The target was the bacterial enzyme 6-carboxy-5,6,7,8-tetrahydropterin synthase.

Target sequence: MYELVIKSQFAAAHNLRNYGGECESLHGHNWLVEVFIRAEALGPGGMVLDFGILKKEAEGVLQTLDHKYLNDLPYFEKREPSSENIARYIYEALVEKLRPYHIKPYKVTAWESEGAGASYMGEER

Starting minibinder sequence: SLERRRRELERLIREQERKIEKLERMLRSGRYDPAAVRRKIRDAKNLLAFLEDLLREVEARIAAAQ

Predicted starting complex, target first:
């Protein structure tokens, strides 16, 4: 079993609303994002996946969040832009971006600060 | 509202400015790992620049609505 990890980051702002629908104040963060890939076998060049490809695809996804007020994005219209849902957004987008390479992320972690991160691992094992 | 968002952005900008000042004092003190403190300064400055850009966007929208 092999695991690849890359790190990248983006800056954005959000409000979270929510037990009673009341809007909390605006927060801004640099999110540190970790993307994890697992595989049992190596491909060409003794790699699970080229890090350059993985970084490019991940950074492309993060550009859709970077320098945004996240609440205005369609994905977050009915979902709170929490670190949990940010991690899910990135995971789901990477599933699509990595499909041509026949691999999908194992986990995405979004850290809103050094001490606070949330992960999404998909619904499958 | 746009006016509320402008005020909230101004608050966040001031908070980042104060954080940067504190971090710069920590760096000068010599009491902390300088590489870790410099990274925190860089990240805070990046977020500050984004917040300033977002404030300019909100101010332009307020002006256009008058």
């Amino acid at each position: 079993m092999y695991e690849l990890v890359i790190k990248s980051q983006f800056a954005a702002a959000h409000n979270l609303r929510n037990y009673g629908g009341e809007c909390e104040s605006l927060h801004g963060h640099n999110w540190l994002v970790e993307v994890f890939i697992r595989a049992e076998a190596l491909g060409p060049g003794g790699m699970v996946l080229d890090f350059g490809i993985l970084k490019k695809e991940a950074e492309g996804v993060l550009q859709t969040l970077d320098h945004k007020y996240l609440n205005d994005l369609p994905y977050f219209e009915k979902r709170e832009p929490s670190s949990e849902n940010i991690a899910r957004y990135i995971y789901e987008a990477l599933v699509e971006k990595l499909r041509p390479y026949h691999i999908k992320p194992y986990k995405v972690t979004a850290w809103e600060s050094e001490g606070a991160g949330a992960s999404y691992m998909g619904e499958e094992r | 509202s746009l006016e509320r968002r402008r005020r909230e952005l101004e608050r966040l900008i001031r908070e980042q400015e104060r954080k940067i000042e504190k971090l710069e004092r920590m760096l000068r003190s010599g009491r902390y790992d300088p590489a870790a403190v410099r990274r925190k300064i860089r990240d805070a400055k990046n977020l500050l620049a984004f917040l300033e850009d977002l404030l300019r966007e909100v101010e332009a929208r307020i002006a256009a609505a008058q």

All structures and outcomes here were predicted rather than measured, and real binding may differ.

With phenylalanine in place of Asp53, the binder was predicted to hold the target less firmly. The aspartate, on the binder's second helix, had only grazed the target's His67, and the mutant could not be placed reliably. A bulky ring may have suited this edge of the interface poorly. The starting design remained the incumbent.

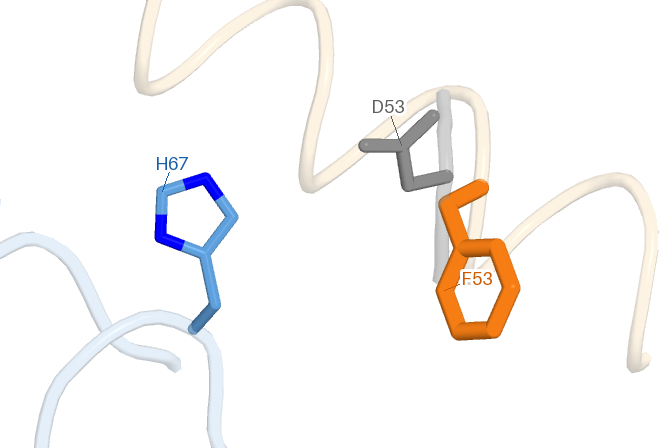
Phenylalanine in place of Asp53 near the target's His67, with the old side chain gray, the new one orange and target residues blue. Only one of the repeated predictions is pictured each time, with dashes for its possible hydrogen bonds; the text counts only contacts that most of the models share.

When proline was introduced in place of Glu8, on the first helix, predicted binding stayed about steady. Proline often disrupts helices, but it rested against the target's Leu26 as glutamate had, suggesting that this contact needed no charge. The substitution was not kept.

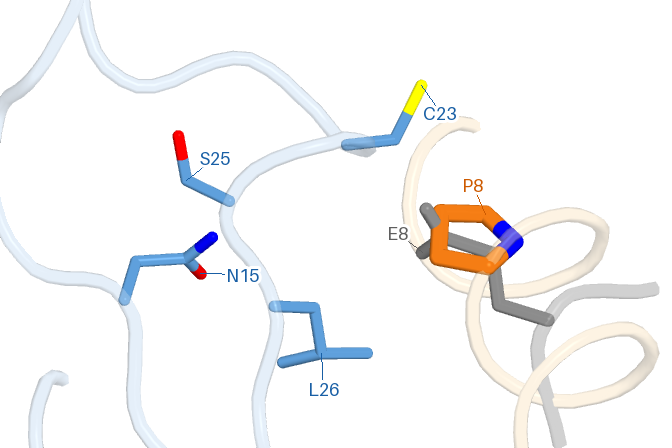
Proline in place of Glu8, with the target's Ser25 and Leu26.

Calculations indicated that tyrosine in place of Arg5, asparagine in place of Glu8 and isoleucine in place of Leu47 together strongly disfavored complex formation. Arg5 had lain against the target's Tyr69 and formed a salt bridge with its Asp72, while Glu8 had met its Leu26, and Leu47 its Gly28 and His29. No dependable complex emerged, and no single substitution could be blamed.

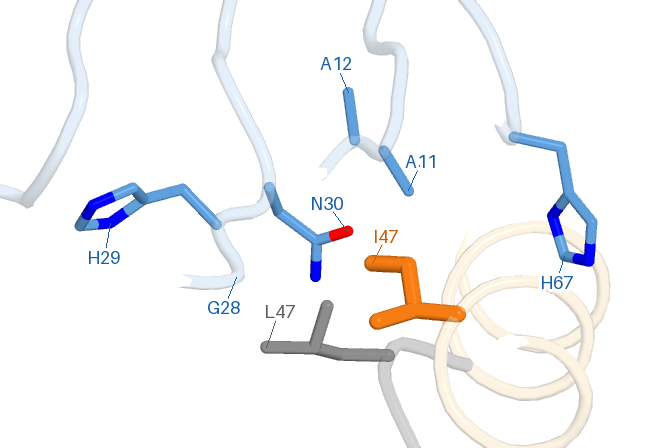
Isoleucine in place of Leu47, with the target's Gly28 and His29.

In the presence of aspartate in place of Asn46, modelled binding appeared enhanced. This second-helix residue exchanged a hydrogen bond to the target's Asn30 for one to its His67. Elsewhere, the binder's Arg5 and Asp43 gained hydrogen bonds to the target's Asn15 and Gln9, respectively, and the target's Ala11 now touched the binder's Leu47 instead of Phe50. A carboxylate is a good hydrogen-bond acceptor, and these gains apparently outweighed the like charge of the target's nearby Asp66. This mutant became the incumbent.

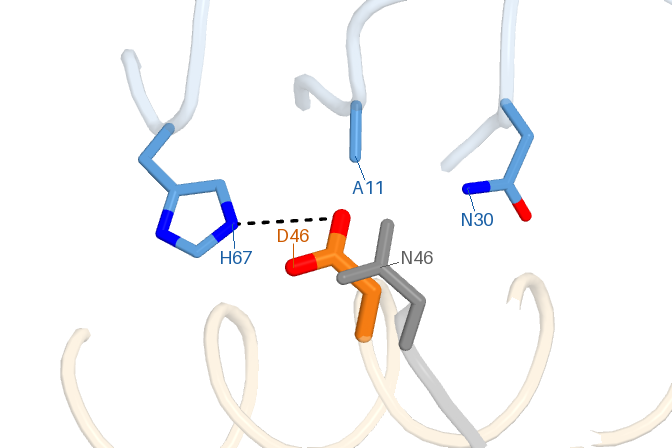
Aspartate in place of Asn46, with the target's Asn30 and His67.

Here proline in place of Arg5 lowered predicted binding. The arginine had hydrogen-bonded to the target's Asn15 and leaned on its Leu26, whereas proline made no lasting contact. Its short ring probably lacked the reach, and the incumbent stood.

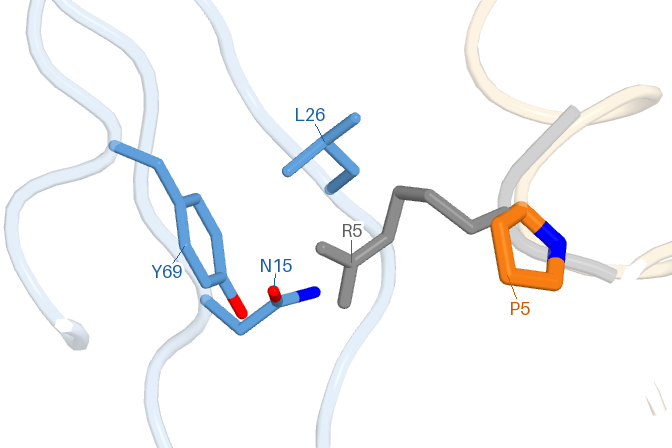
Proline in place of Arg5, with the target's Asn15, Leu26 and Tyr69.

Predicted affinity with phenylalanine in place of Ala44, lysine in place of Leu47 and proline in place of Leu54 stood far below the incumbent's. Ala44 and Leu54 had only brushed the target, but Leu47 had nestled against its Ala11, Gly28, His29 and Asn30. The mutant found no convincing placement. A buried charge, crowding by the ring or a proline-bent helix could each have contributed.

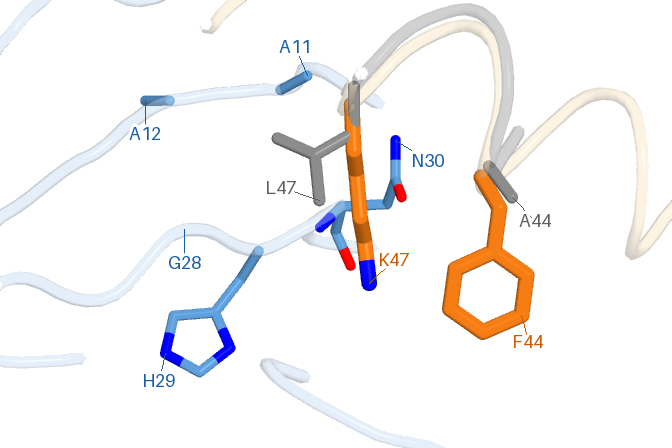
Lysine in place of Leu47 and phenylalanine in place of Ala44, overlaid on the earlier pose beside the target's Gly28, His29 and Asn30.

With glutamine in place of Arg5, isoleucine in place of Leu12, histidine in place of Asp46 and methionine in place of Leu47, the binder was predicted to hold the target much less firmly. Even modest changes can add up: Leu12 had covered the target's Leu26 and His27, Leu47 its Gly28 and His29, and Asp46 had bonded to its His67. The mutant's position was too uncertain to show which change mattered.

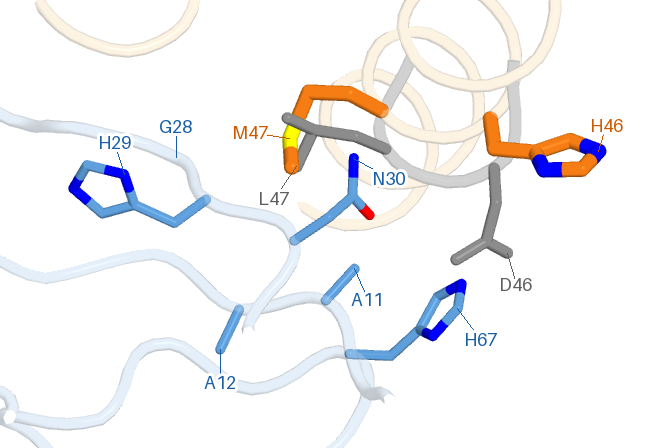
Methionine in place of Leu47 and histidine in place of Asp46, with the target's His29, Asn30 and His67.

Introducing tyrosine in place of Arg5, arginine in place of Glu8 and lysine in place of Leu47 gave much looser predicted binding. The first two positions had flanked the target's Leu26, and no reliable complex formed. Lysine again seemed a poor match for the close packing at the target's Ala11 and Gly28, although it was never tested alone.

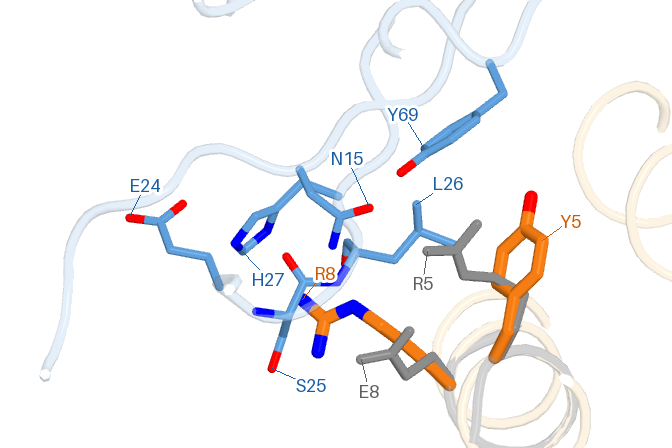
Tyrosine in place of Arg5 and arginine in place of Glu8, overlaid on the earlier pose near the target's Asn15, Leu26 and Tyr69.

Calculations indicated that tyrosine in place of Leu9 strongly disfavored complex formation. The two leucines, the binder's Leu9 and the target's Leu26, had made a simple hydrophobic contact. This substitution alone left the binder without a credible placement, perhaps because the larger, hydroxyl-bearing ring did not fit.

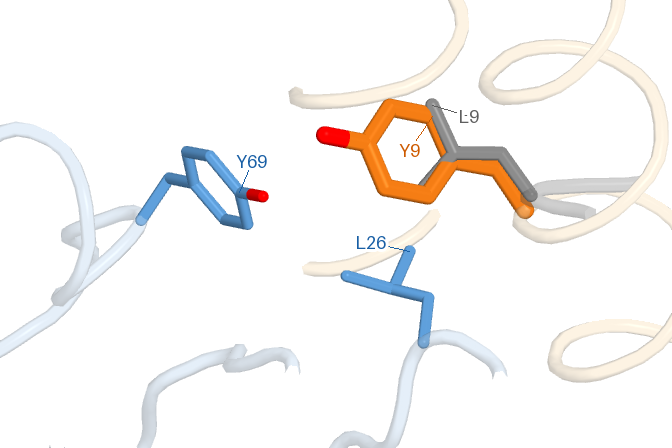
Tyrosine in place of Leu9, with the target's Leu26 and Tyr69.

In the presence of threonine in place of Gln16, glutamate in place of Asp53 and phenylalanine in place of Leu54, modelled binding appeared enhanced. Leu54 had scarcely reached the target's Ala13, whereas phenylalanine settled against both Ala13 and Tyr69. Glu53 only skimmed the target's His67, position 16 stayed out of contact, and the binder's Asp43 gained packing against the target's Gln9. The aromatic ring was the likeliest contributor, though its effect was not isolated. All three substitutions passed into the new incumbent.

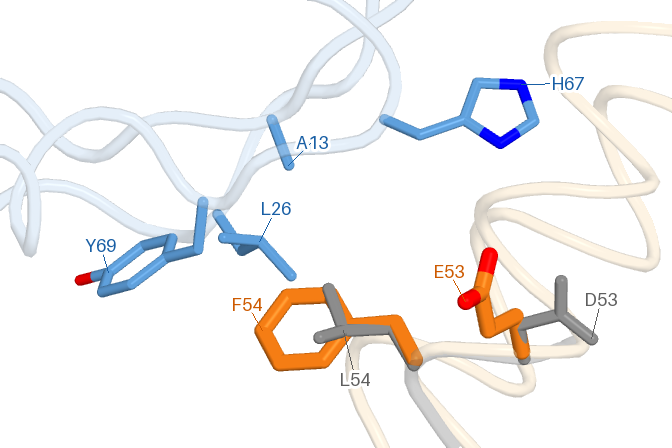
Phenylalanine in place of Leu54 and glutamate in place of Asp53, with the target's Ala13, His67 and Tyr69.

Here tryptophan in place of Phe50 sharply lowered predicted binding. The phenylalanine had sat among the target's Ala12, Ala13, His67 and Lys68, and the mutant yielded no trustworthy complex. The site probably had room for a single ring but not for the broader indole.

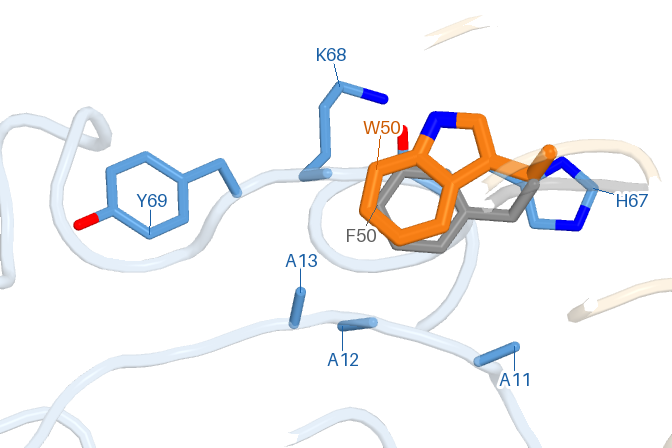
Tryptophan in place of Phe50, with the target's Ala12, Ala13, His67 and Lys68.

Predicted affinity with valine in place of Leu12, arginine in place of Asp43, leucine in place of Phe54 and lysine in place of Glu57 stood far below the incumbent's. The shorter valine kept the target's Leu26 but lost His27, and leucine hardly reached its Ala13 and Tyr69. Arg43 hydrogen-bonded to the target's Gln9, but the backbone hydrogen bond with Asn30 disappeared, as did Leu47's contact with the target's Ala11. Position 57 made no steady contact either way. Thinner packing at several sites plausibly explained the decline.

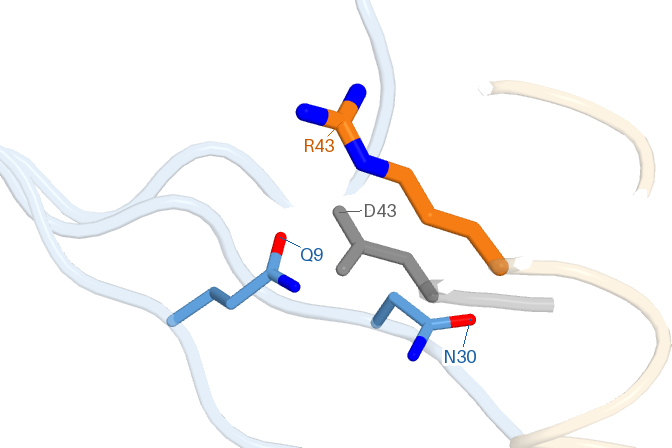
Arginine in place of Asp43, with the target's Gln9 and Asn30.

With tyrosine in place of Arg5, leucine in place of Ala44 and phenylalanine in place of Leu47, the binder was predicted to hold the target far less firmly. Arg5 had hydrogen-bonded to the target's Asn15 and Tyr69, and the other two substitutions added bulk facing the target's strand from Gly28 to Asn30. Crowding was possible, but the mutant could not be positioned well enough to tell.

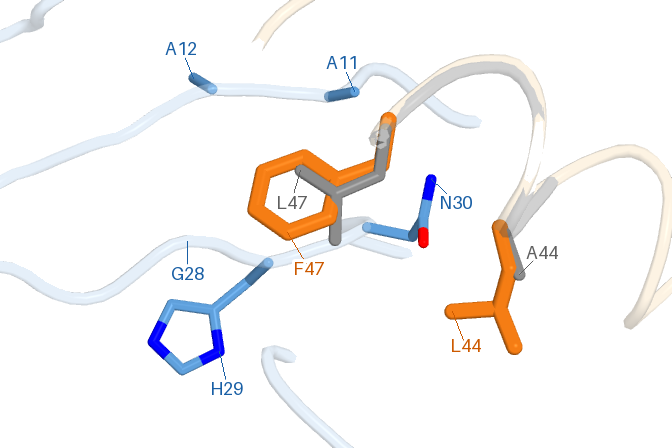
Phenylalanine in place of Leu47 and leucine in place of Ala44, overlaid on the earlier pose beside the target's Gly28, His29 and Asn30.

Introducing phenylalanine in place of Arg5, leucine in place of Ala44 and leucine in place of Phe50 gave far looser predicted binding, with no dependable complex. Leucine may have underfilled the site between the target's Ala13 and His67. However, the mutant also gave up Arg5's hydrogen-bonding group and enlarged the residue beside the target's Asn30, so the cause remained open.

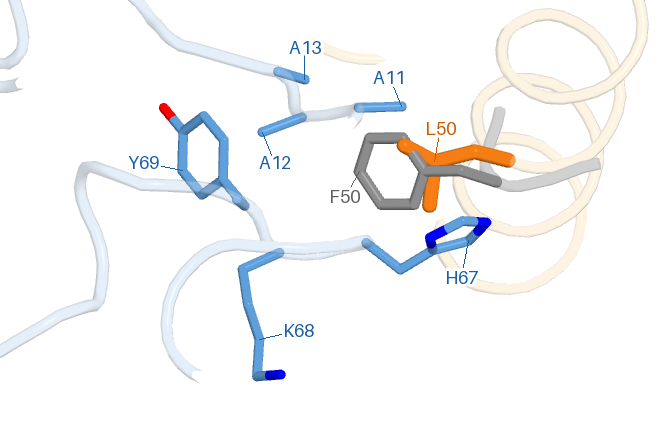
Leucine in place of Phe50, with the target's Ala12, Ala13, His67 and Lys68.

Calculations indicated that methionine in place of Arg5, arginine in place of Lys22, phenylalanine in place of Arg42 and methionine in place of Asp43 together favored complex formation. Met5 gave up arginine's hydrogen bonds but still lay against the target's Leu26 and Tyr69, suggesting that a long, flexible side chain sufficed. Met43 lost the target's Gln9 but retained the packing and backbone hydrogen bond with Asn30. The binder's Glu8 gained contact with the target's Ser25 and a hydrogen bond to its Leu26 backbone, while positions 22 and 42 remained out of contact. Credit could not be divided, and the whole set was carried forward.

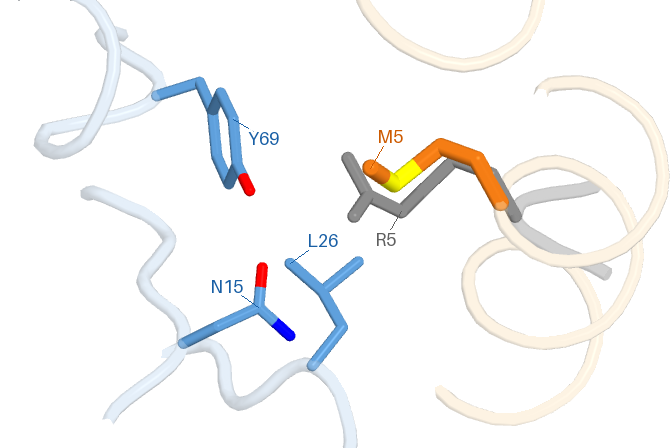
Methionine in place of Arg5, with the target's Asn15, Leu26 and Tyr69.

In the presence of glycine in place of Ala49, modelled binding appeared essentially unaffected. Neither residue made steady contact with the target, so the missing methyl group presumably cost little. The incumbent was retained.

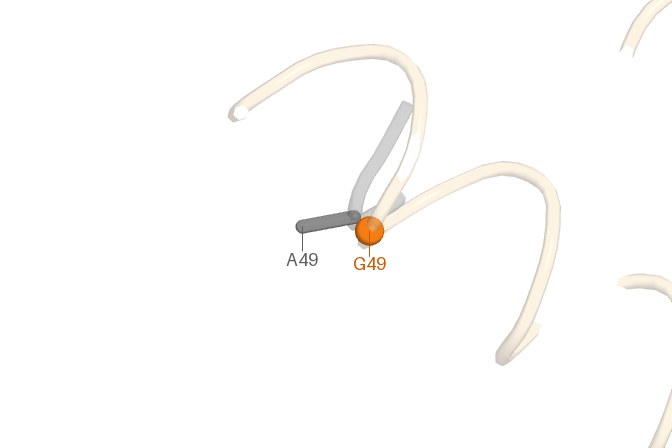
Glycine in place of Ala49, with no target residue near enough to be drawn.

Here glutamate in place of Met5, histidine in place of Asp46 and arginine in place of Phe50 greatly lowered predicted binding. Charges replaced nonpolar side chains at the target's Leu26 and Tyr69 and beside its Lys68, which might have repelled the arginine. The carboxylate that had bonded to the target's His67 was also gone. No reliable complex remained to separate these effects.

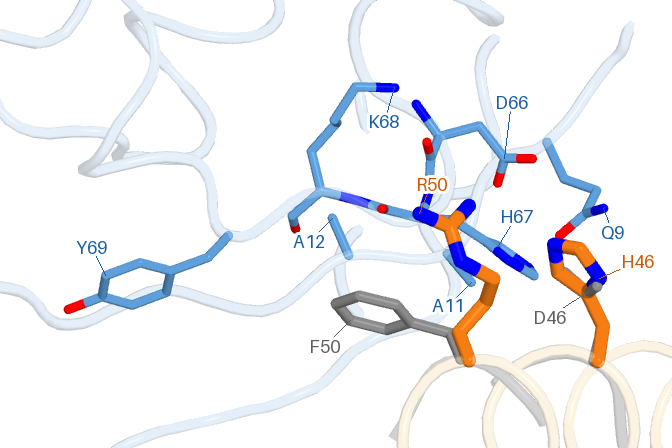
Arginine in place of Phe50 and histidine in place of Asp46, overlaid on the earlier pose near the target's Asp66, His67 and Lys68.

The best design carried Met5, Thr16, Arg22, Phe42, Met43, Asp46, Glu53 and Phe54. It was predicted to bind far better than the starting design, with a confidently modelled interface.

Final sequence: SLERMRRELERLIRETERKIERLERMLRSGRYDPAAVRRKIFMAKDLLAFLEEFLREVEARIAAAQ

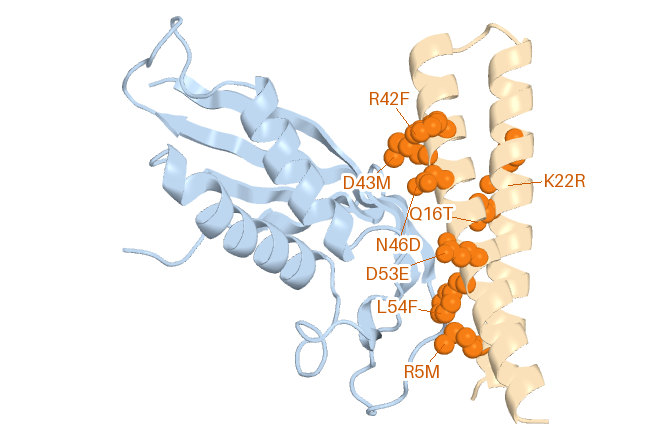
The final complex, with the target pale blue, the binder pale orange and the side chains that differ from the start as orange spheres.

The predictions favored a first helix that surrounded the target's Leu26, with a long side chain such as methionine at position 5, leucines at 9 and 12, and hydrogen bonds from Glu8 and Arg11 to the Leu26 backbone. On the second helix, they favored Leu47 against the target's Ala11, Gly28 and His29, Phe50 between its Ala13 and His67, and Phe54 against its Tyr69. Polar support came from Asp46 bonding to the target's His67, a backbone hydrogen bond between position 43 and its Asn30, and a salt bridge from Lys40 to its Glu114.

The predictions argued most directly against proline at binder position 5, tyrosine at 9, tryptophan at 50 and phenylalanine at 53. Every mutant that replaced Leu47 or Leu12, or enlarged Ala44, also fared much worse, though always alongside other substitutions. Overall, the modelled target preferred nonpolar side chains closely matched in size to each site, and extra bulk seemed welcome mainly where packing had been slight, as at position 54.